The target is a bacterial DUF2493 domain-containing protein.

Target sequence: MRTIVAGSRTINDPEIISEAIRQSGFQITELVSGGARGVDRLGEAWARRNGVPIRVFRADWKRYGRGAGVLRNTQMAEYADALVAVWDGESRGTLDMIQKARKLGLKVFVFRVEGEL

Starting minibinder sequence: HKYSNATFAEVEETLLRMAEESGERHALREAREMLRALREYFSAREAAEMLDHAKRQGMTFEQLYDMVFQKADERR

Every structure and binding outcome here is a computed prediction, with nothing measured in the lab.

## Candidate 1: position 69

We begin with F69->E in the binder's helix 4, and the modelled interface deteriorates. F69 lies against the target's R37. Glutamate could in principle pair with that arginine, but the binder gets no reliable placement, which suggests the ring is more useful than a charge. The starting design remains our reference, the best so far.

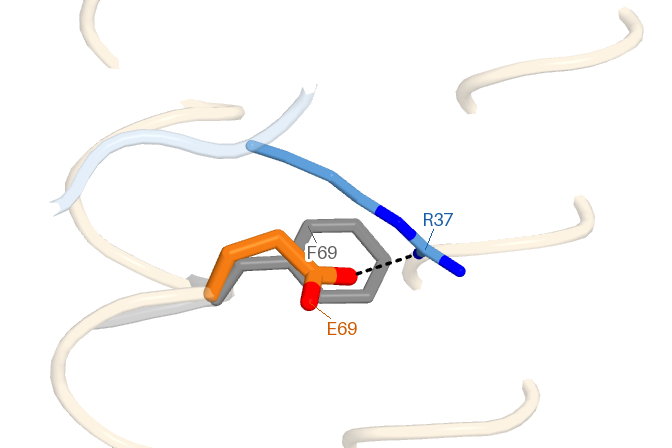
F69->E beside target R37, with the old side chain gray, the new one orange and the target blue. The close-ups each come from a single predicted structure, whose polar contacts are dashed; the text goes by what most predictions agree on, which may be fewer bonds.

## Candidate 2: position 26

With H26->R, in a binder loop, the modelled interface deteriorates sharply. The histidine rests on target T10, whereas the arginine's contacts are uncertain. A long, positive side chain may be unwelcome so near target R9.

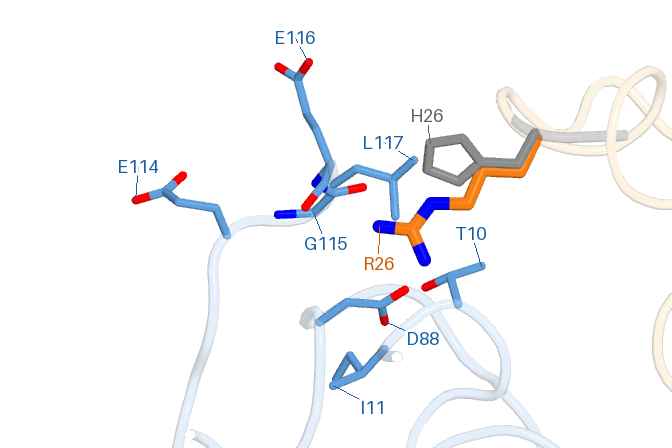
H26->R overlaid on the reference pose, near target T10, I11 and E116.

## Candidate 3: position 73

Next comes D73->E in helix 4, and the modelled interface deteriorates. D73 forms a salt bridge with target R41. Glutamate keeps the charge and adds a carbon, yet no dependable pose emerges, so charge alone seems insufficient here.

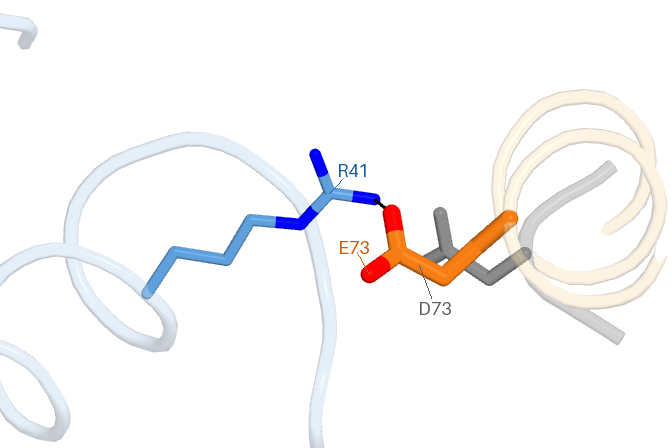
D73->E beside target R41.

## Candidate 4: positions 29 and 30

Pairing R29->E with E30->W in helix 2 makes the modelled interface deteriorate badly. Binder R29 only grazes target T10, but E30 lies along target R9 and forms a salt bridge with it. Tryptophan cannot supply that charge, a plausible cause, though the new pose is unresolved and neither change is tested alone.

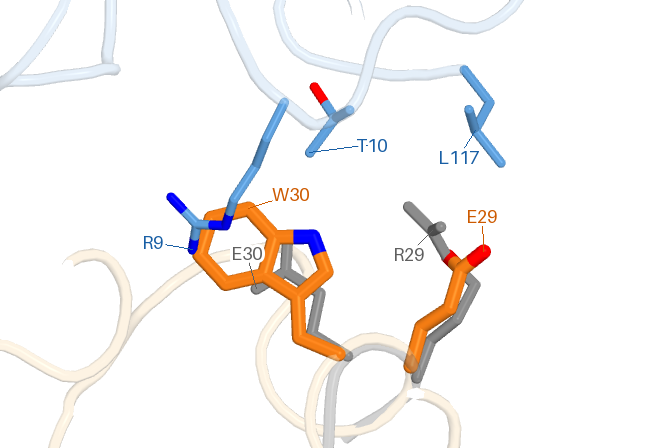
R29->E and E30->W overlaid on the reference pose, near target R9 and T10.

## Candidate 5: positions 25, 67 and 69

Now R25->N in a loop joins M67->I and F69->Q in helix 4. The modelled interface deteriorates steeply. In the reference, R25 brushes target E90 and E116, while M67 sits against target W61 and F69 against target R37. Branching one side chain and removing a ring may spoil that fit, but without a trustworthy pose we cannot divide the blame.

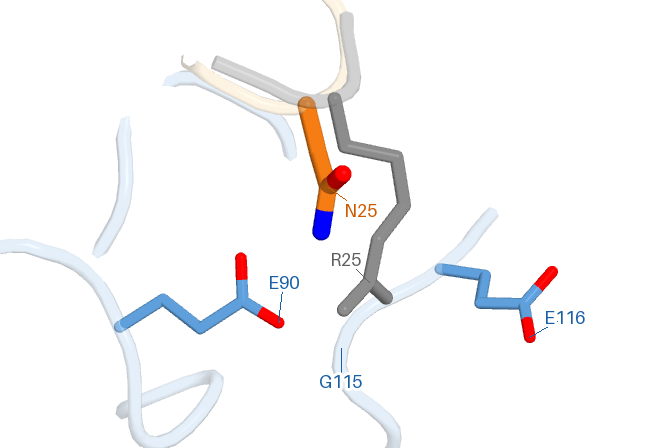
R25->N overlaid on the reference pose, near target E90, G115 and E116.

## Candidate 6: position 57

Under Q57->M, in helix 3, the modelled interface deteriorates. Glutamine nestles against target G65, while methionine's placement is unclear. Since glycine offers mostly backbone, a polar neighbour may suit it better.

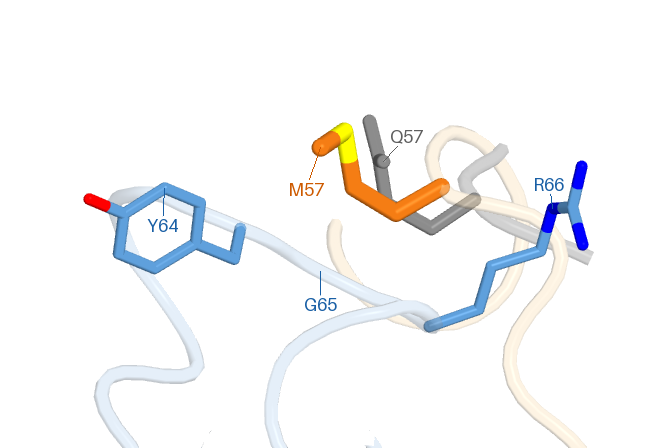
Q57->M near target Y64, G65 and R66.

## Candidate 7: positions 33, 63 and 65

Take E33->R in helix 2, with Q63->M and Y65->F in helix 4: the modelled interface deteriorates. Binder Q63 lies against target W61 and R66, hydrogen bonding to the latter's backbone. Binder Y65 meets target R9 and R37, hydrogen bonding to R37, which binder E33 just reaches. The changes remove those bonding groups and bring a positive charge near R37. Either could hurt, and the pose is too uncertain to decide.

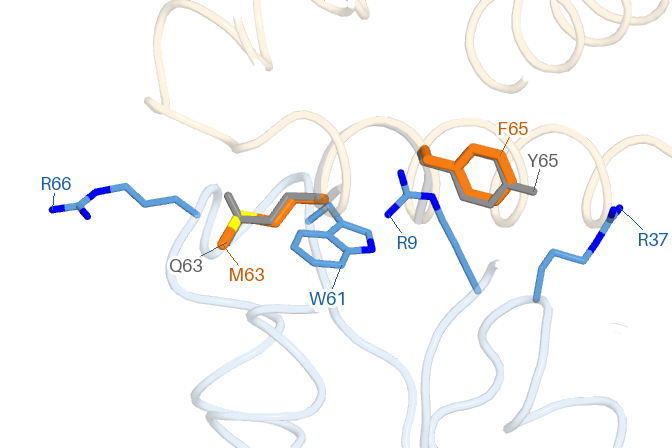
Q63->M and Y65->F among target R9, R37, W61 and R66.

## Candidate 8: positions 63, 65 and 71

Here Q63->M and Y65->F come with K71->Y, all in helix 4, and the modelled interface improves. M63 still rests on target W61 and R66, and F65 on target R9 and R37, without the old hydrogen bonds. Where K71 has no lasting contact, Y71 meets target W61 and hydrogen bonds to the backbone of target K62.

The contrast with candidate 7 could come from gaining Y71, keeping E33, or both. All three changes enter the new reference.

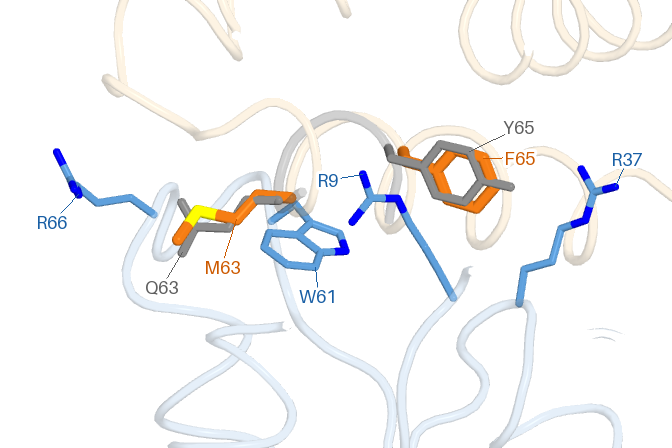
Q63->M and Y65->F with target R9, R37, W61 and R66.

## Candidate 9: positions 24, 30 and 62

When E24->Y in a loop, E30->I in helix 2 and E62->Y in helix 4 arrive together, the modelled interface deteriorates severely. E24 and E30 both form salt bridges with target R9, while E62 touches R9 and hydrogen bonds to target S91 and the R92 backbone. The candidate has no settled pose, plausibly because R9 loses its acidic surroundings.

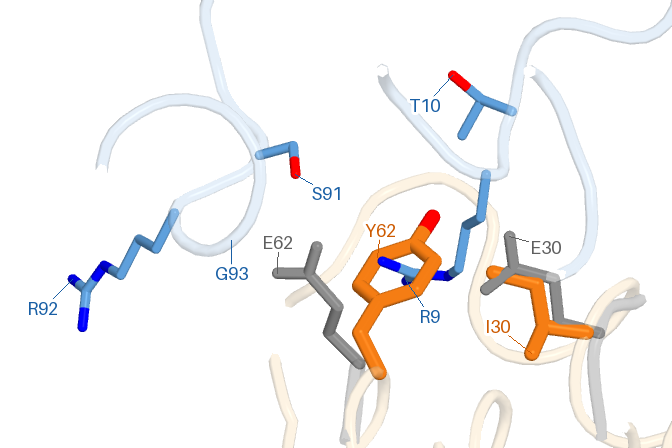
E62->Y and E30->I overlaid on the reference pose, near target R9, S91 and R92.

## Candidate 10: positions 67 and 73

With M67->Q and D73->P, the modelled interface deteriorates greatly. In the reference, M67 leans on target W61 and D73 on target R41; their replacements cannot be placed reliably. Glutamine is a more polar partner for tryptophan, and proline may disrupt helix 4, so both are suspects.

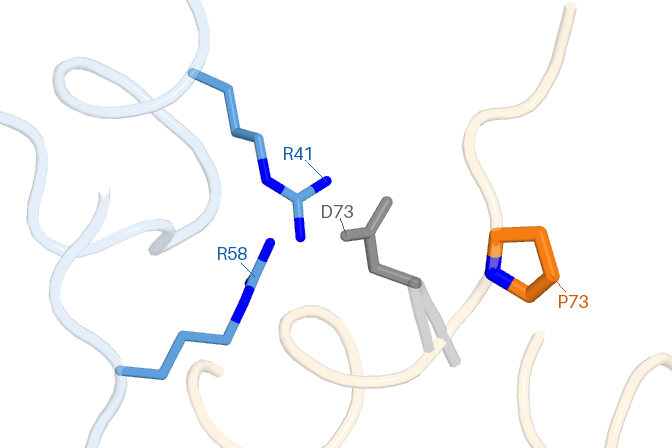
D73->P overlaid on the reference pose, near target R41 and R58.

## Candidate 11: position 73

Next comes D73->Y, and the modelled interface improves greatly. The aspartate contacts target R41, whereas tyrosine lies against both R41 and R37. Its broad ring probably suits the flat guanidinium groups and long stems of these arginines. Although binder Y71 loses its hydrogen bond to the target K62 backbone, this candidate becomes the reference.

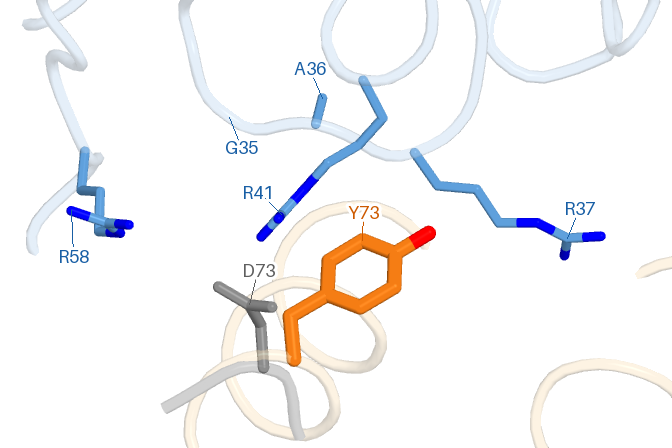
D73->Y near target R37, R41 and R58.

## Candidate 12: positions 7, 48 and 73

Combine T7->I in a loop, A48->Y in helix 3 and Y73->D, and the modelled interface deteriorates. Positions 7 and 48 make no consistent target contact before or after. D73 forms a salt bridge with target R41 but gives up R37. The binder also loses salt bridges from E33 to target R37 and from E62 to target R9, plus H53's contact with target K62. The missing ring is the likeliest cause, though it is not isolated here.

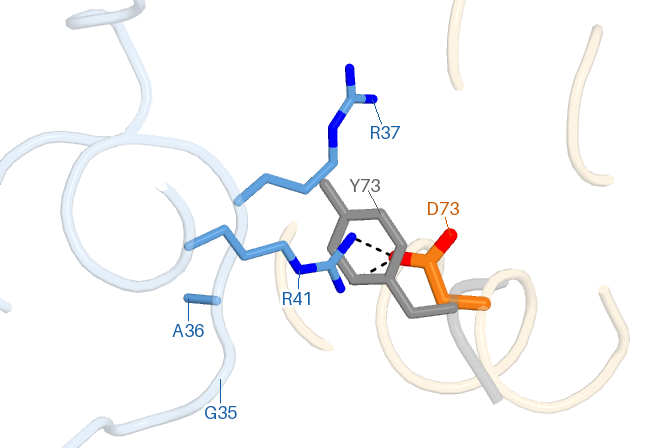
Y73->D near target A36, R37 and R41.

## Candidate 13: positions 26, 65 and 73

H26->G, F65->E and Y73->D together make the modelled interface deteriorate sharply. Glycine drops the hydrogen bond that H26 now makes to target E116. E65 pairs with target R9 but leaves R37, and D73 trades target R37 and R41 for a salt bridge with R58. Meanwhile, binder E30 switches from R9 to R37, and binder R29 parts from E116. The new salt bridges apparently cannot repay these losses.

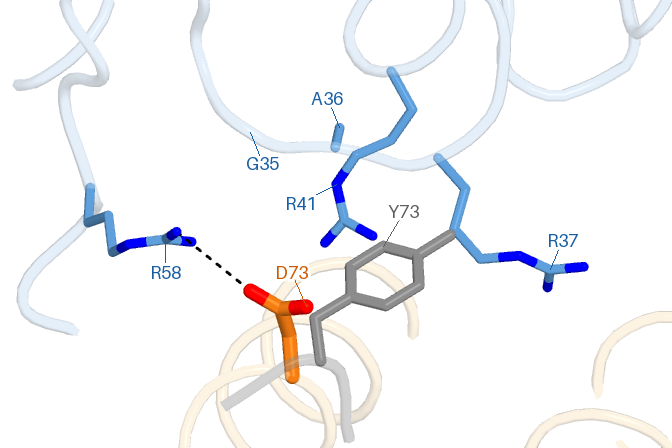
Y73->D with target R37, R41 and R58.

## Candidate 14: positions 58 and 67

With G58->W in a loop and M67->W in helix 4, the modelled interface deteriorates. The backbone of G58 hydrogen bonds to target R66, which W58 merely skims. W67 keeps target W61 and adds K62, but binder Y71 loses W61, and binder H53 shifts its hydrogen bond from the W61 backbone to that of K62. The added bulk may displace useful neighbours.

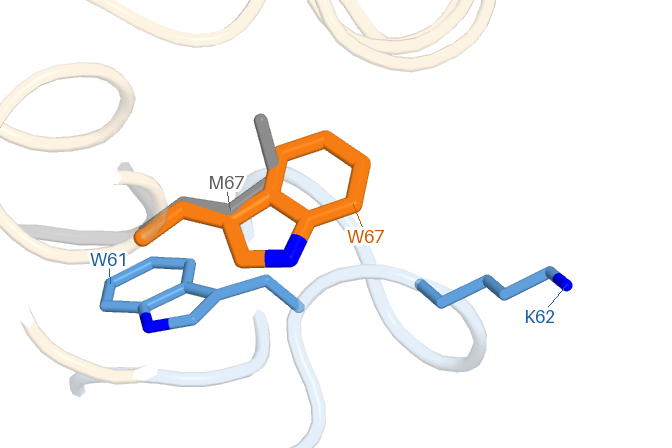
M67->W beside target W61 and K62.

## Candidate 15: positions 33 and 65

Now E33->R accompanies F65->M, and the modelled interface deteriorates heavily. E33's salt bridge with target R37 becomes a meeting of positive charges, and M65 hardly reaches target R9 and R37, where the ring sits snugly. Binder E24 and E30 both release R9; E30 turns to R37, and binder D66 takes up R9. Repulsion and lost packing probably both contribute.

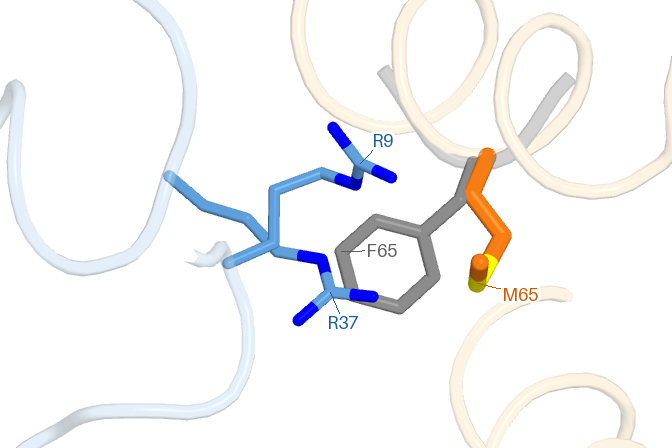
F65->M beside target R9 and R37.

## Candidate 16: positions 62 and 66

After E62->V and D66->E in helix 4, the modelled interface deteriorates steeply. Valine still touches target R9 but forfeits the salt bridge, along with hydrogen bonds to target S91 and the backbones of R92 and G93. E66 retains D66's contact with target W61 and salt bridge with target R72, and adds A36. Elsewhere, binder R29 loses its bridge to target E116, and binder E30 no longer lies along R9.

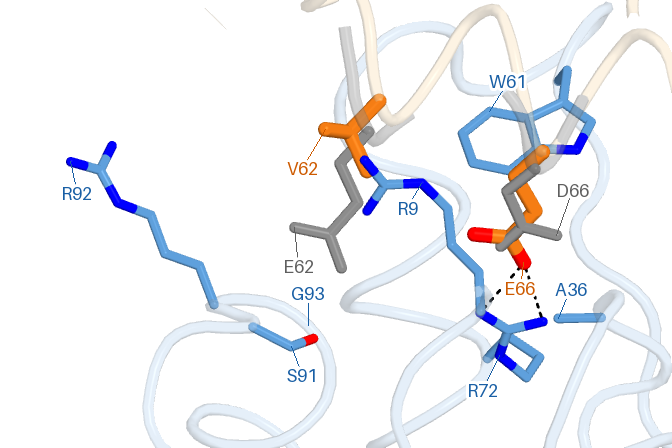
E62->V and D66->E among target R9, W61, R72, S91, R92 and G93.

## Candidate 17: position 66

D66->E alone leaves the modelled interface essentially unchanged, so the reference keeps D66. Either acid touches target W61 and pairs with target R72, and reaching target A36 brings no evident benefit. This points to E62->V as the damaging change in candidate 16.

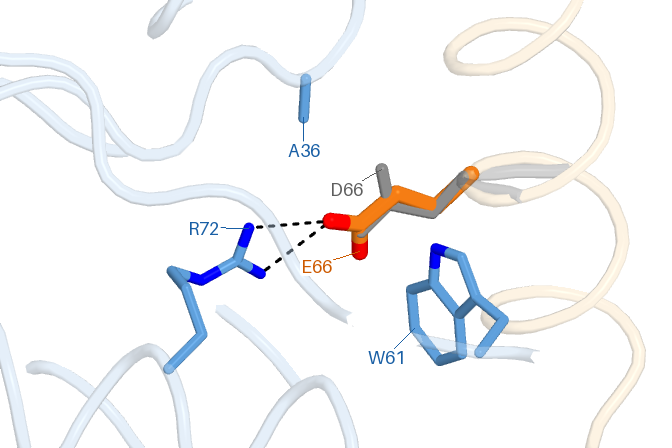
D66->E near target A36, W61 and R72.

## Candidate 18: positions 53 and 57

With H53->F and Q57->E in helix 3, the modelled interface improves. F53 keeps contact with target K62 and exchanges a hydrogen bond to the target W61 backbone for packing against that residue. E57 stays polar and stays on target G65, though binder M59 loses touch with that glycine. Fuller coverage of W61 may explain the gain, but neither change is tested alone. Both are carried forward.

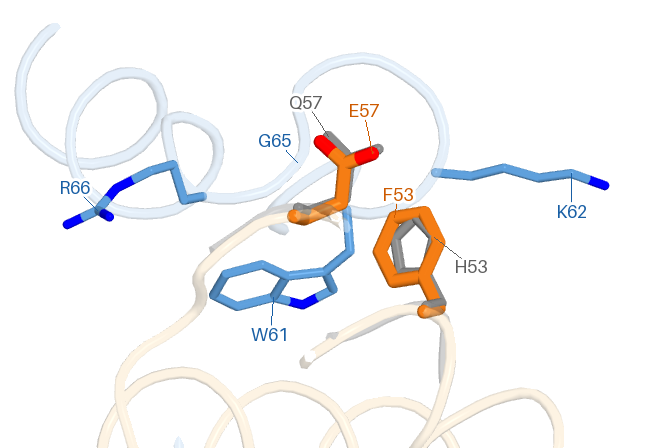
H53->F and Q57->E near target W61, K62, G65 and R66.

## What the predictions favor

Candidate 18 is the best overall, carrying H53->F, Q57->E, Q63->M, Y65->F, K71->Y and D73->Y. Its modelled interface is confidently predicted and greatly improved over the start.

Final sequence: HKYSNATFAEVEETLLRMAEESGERHALREAREMLRALREYFSAREAAEMLDFAKREGMTFEMLFDMVFQYAYERR

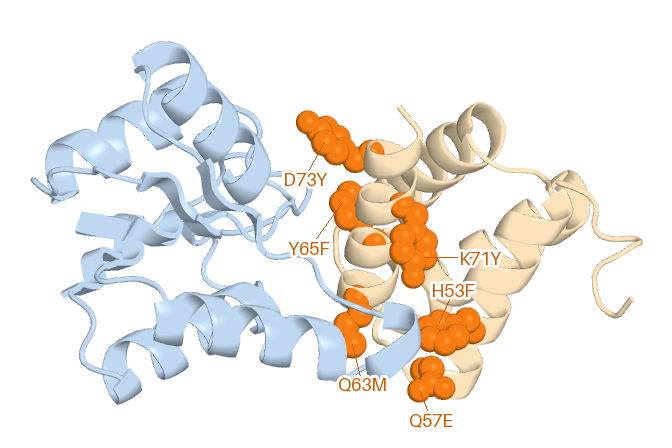
The final complex, with the target pale blue, the binder pale orange and side chains that differ from the start as orange spheres.

Around target W61, the predictions favor aromatic and flexible nonpolar side chains: binder F53, M59, M63, M67 and Y71, with Q70 adding hydrogen bonds. Nearby, they favor glycine at binder position 58 and a polar residue at 57.

The target's arginines call for both rings and acids. Binder F65, F69 and Y73 supply rings across target R9, R37 and R41, with Y73 the clearest single gain. Binder E24, E30 and E62 surround R9, E33 pairs with R37, and either acid at 66 serves target R72. E62 looks especially valuable because it also hydrogen bonds to the target loop from S91 to G93.

The predictions disfavor stripping those acids, replacing the rings with acids, or putting arginine at binder position 26. Arginine at 33, proline at 73 and tryptophans at 58 and 67 also look best avoided, although we see them only in combinations.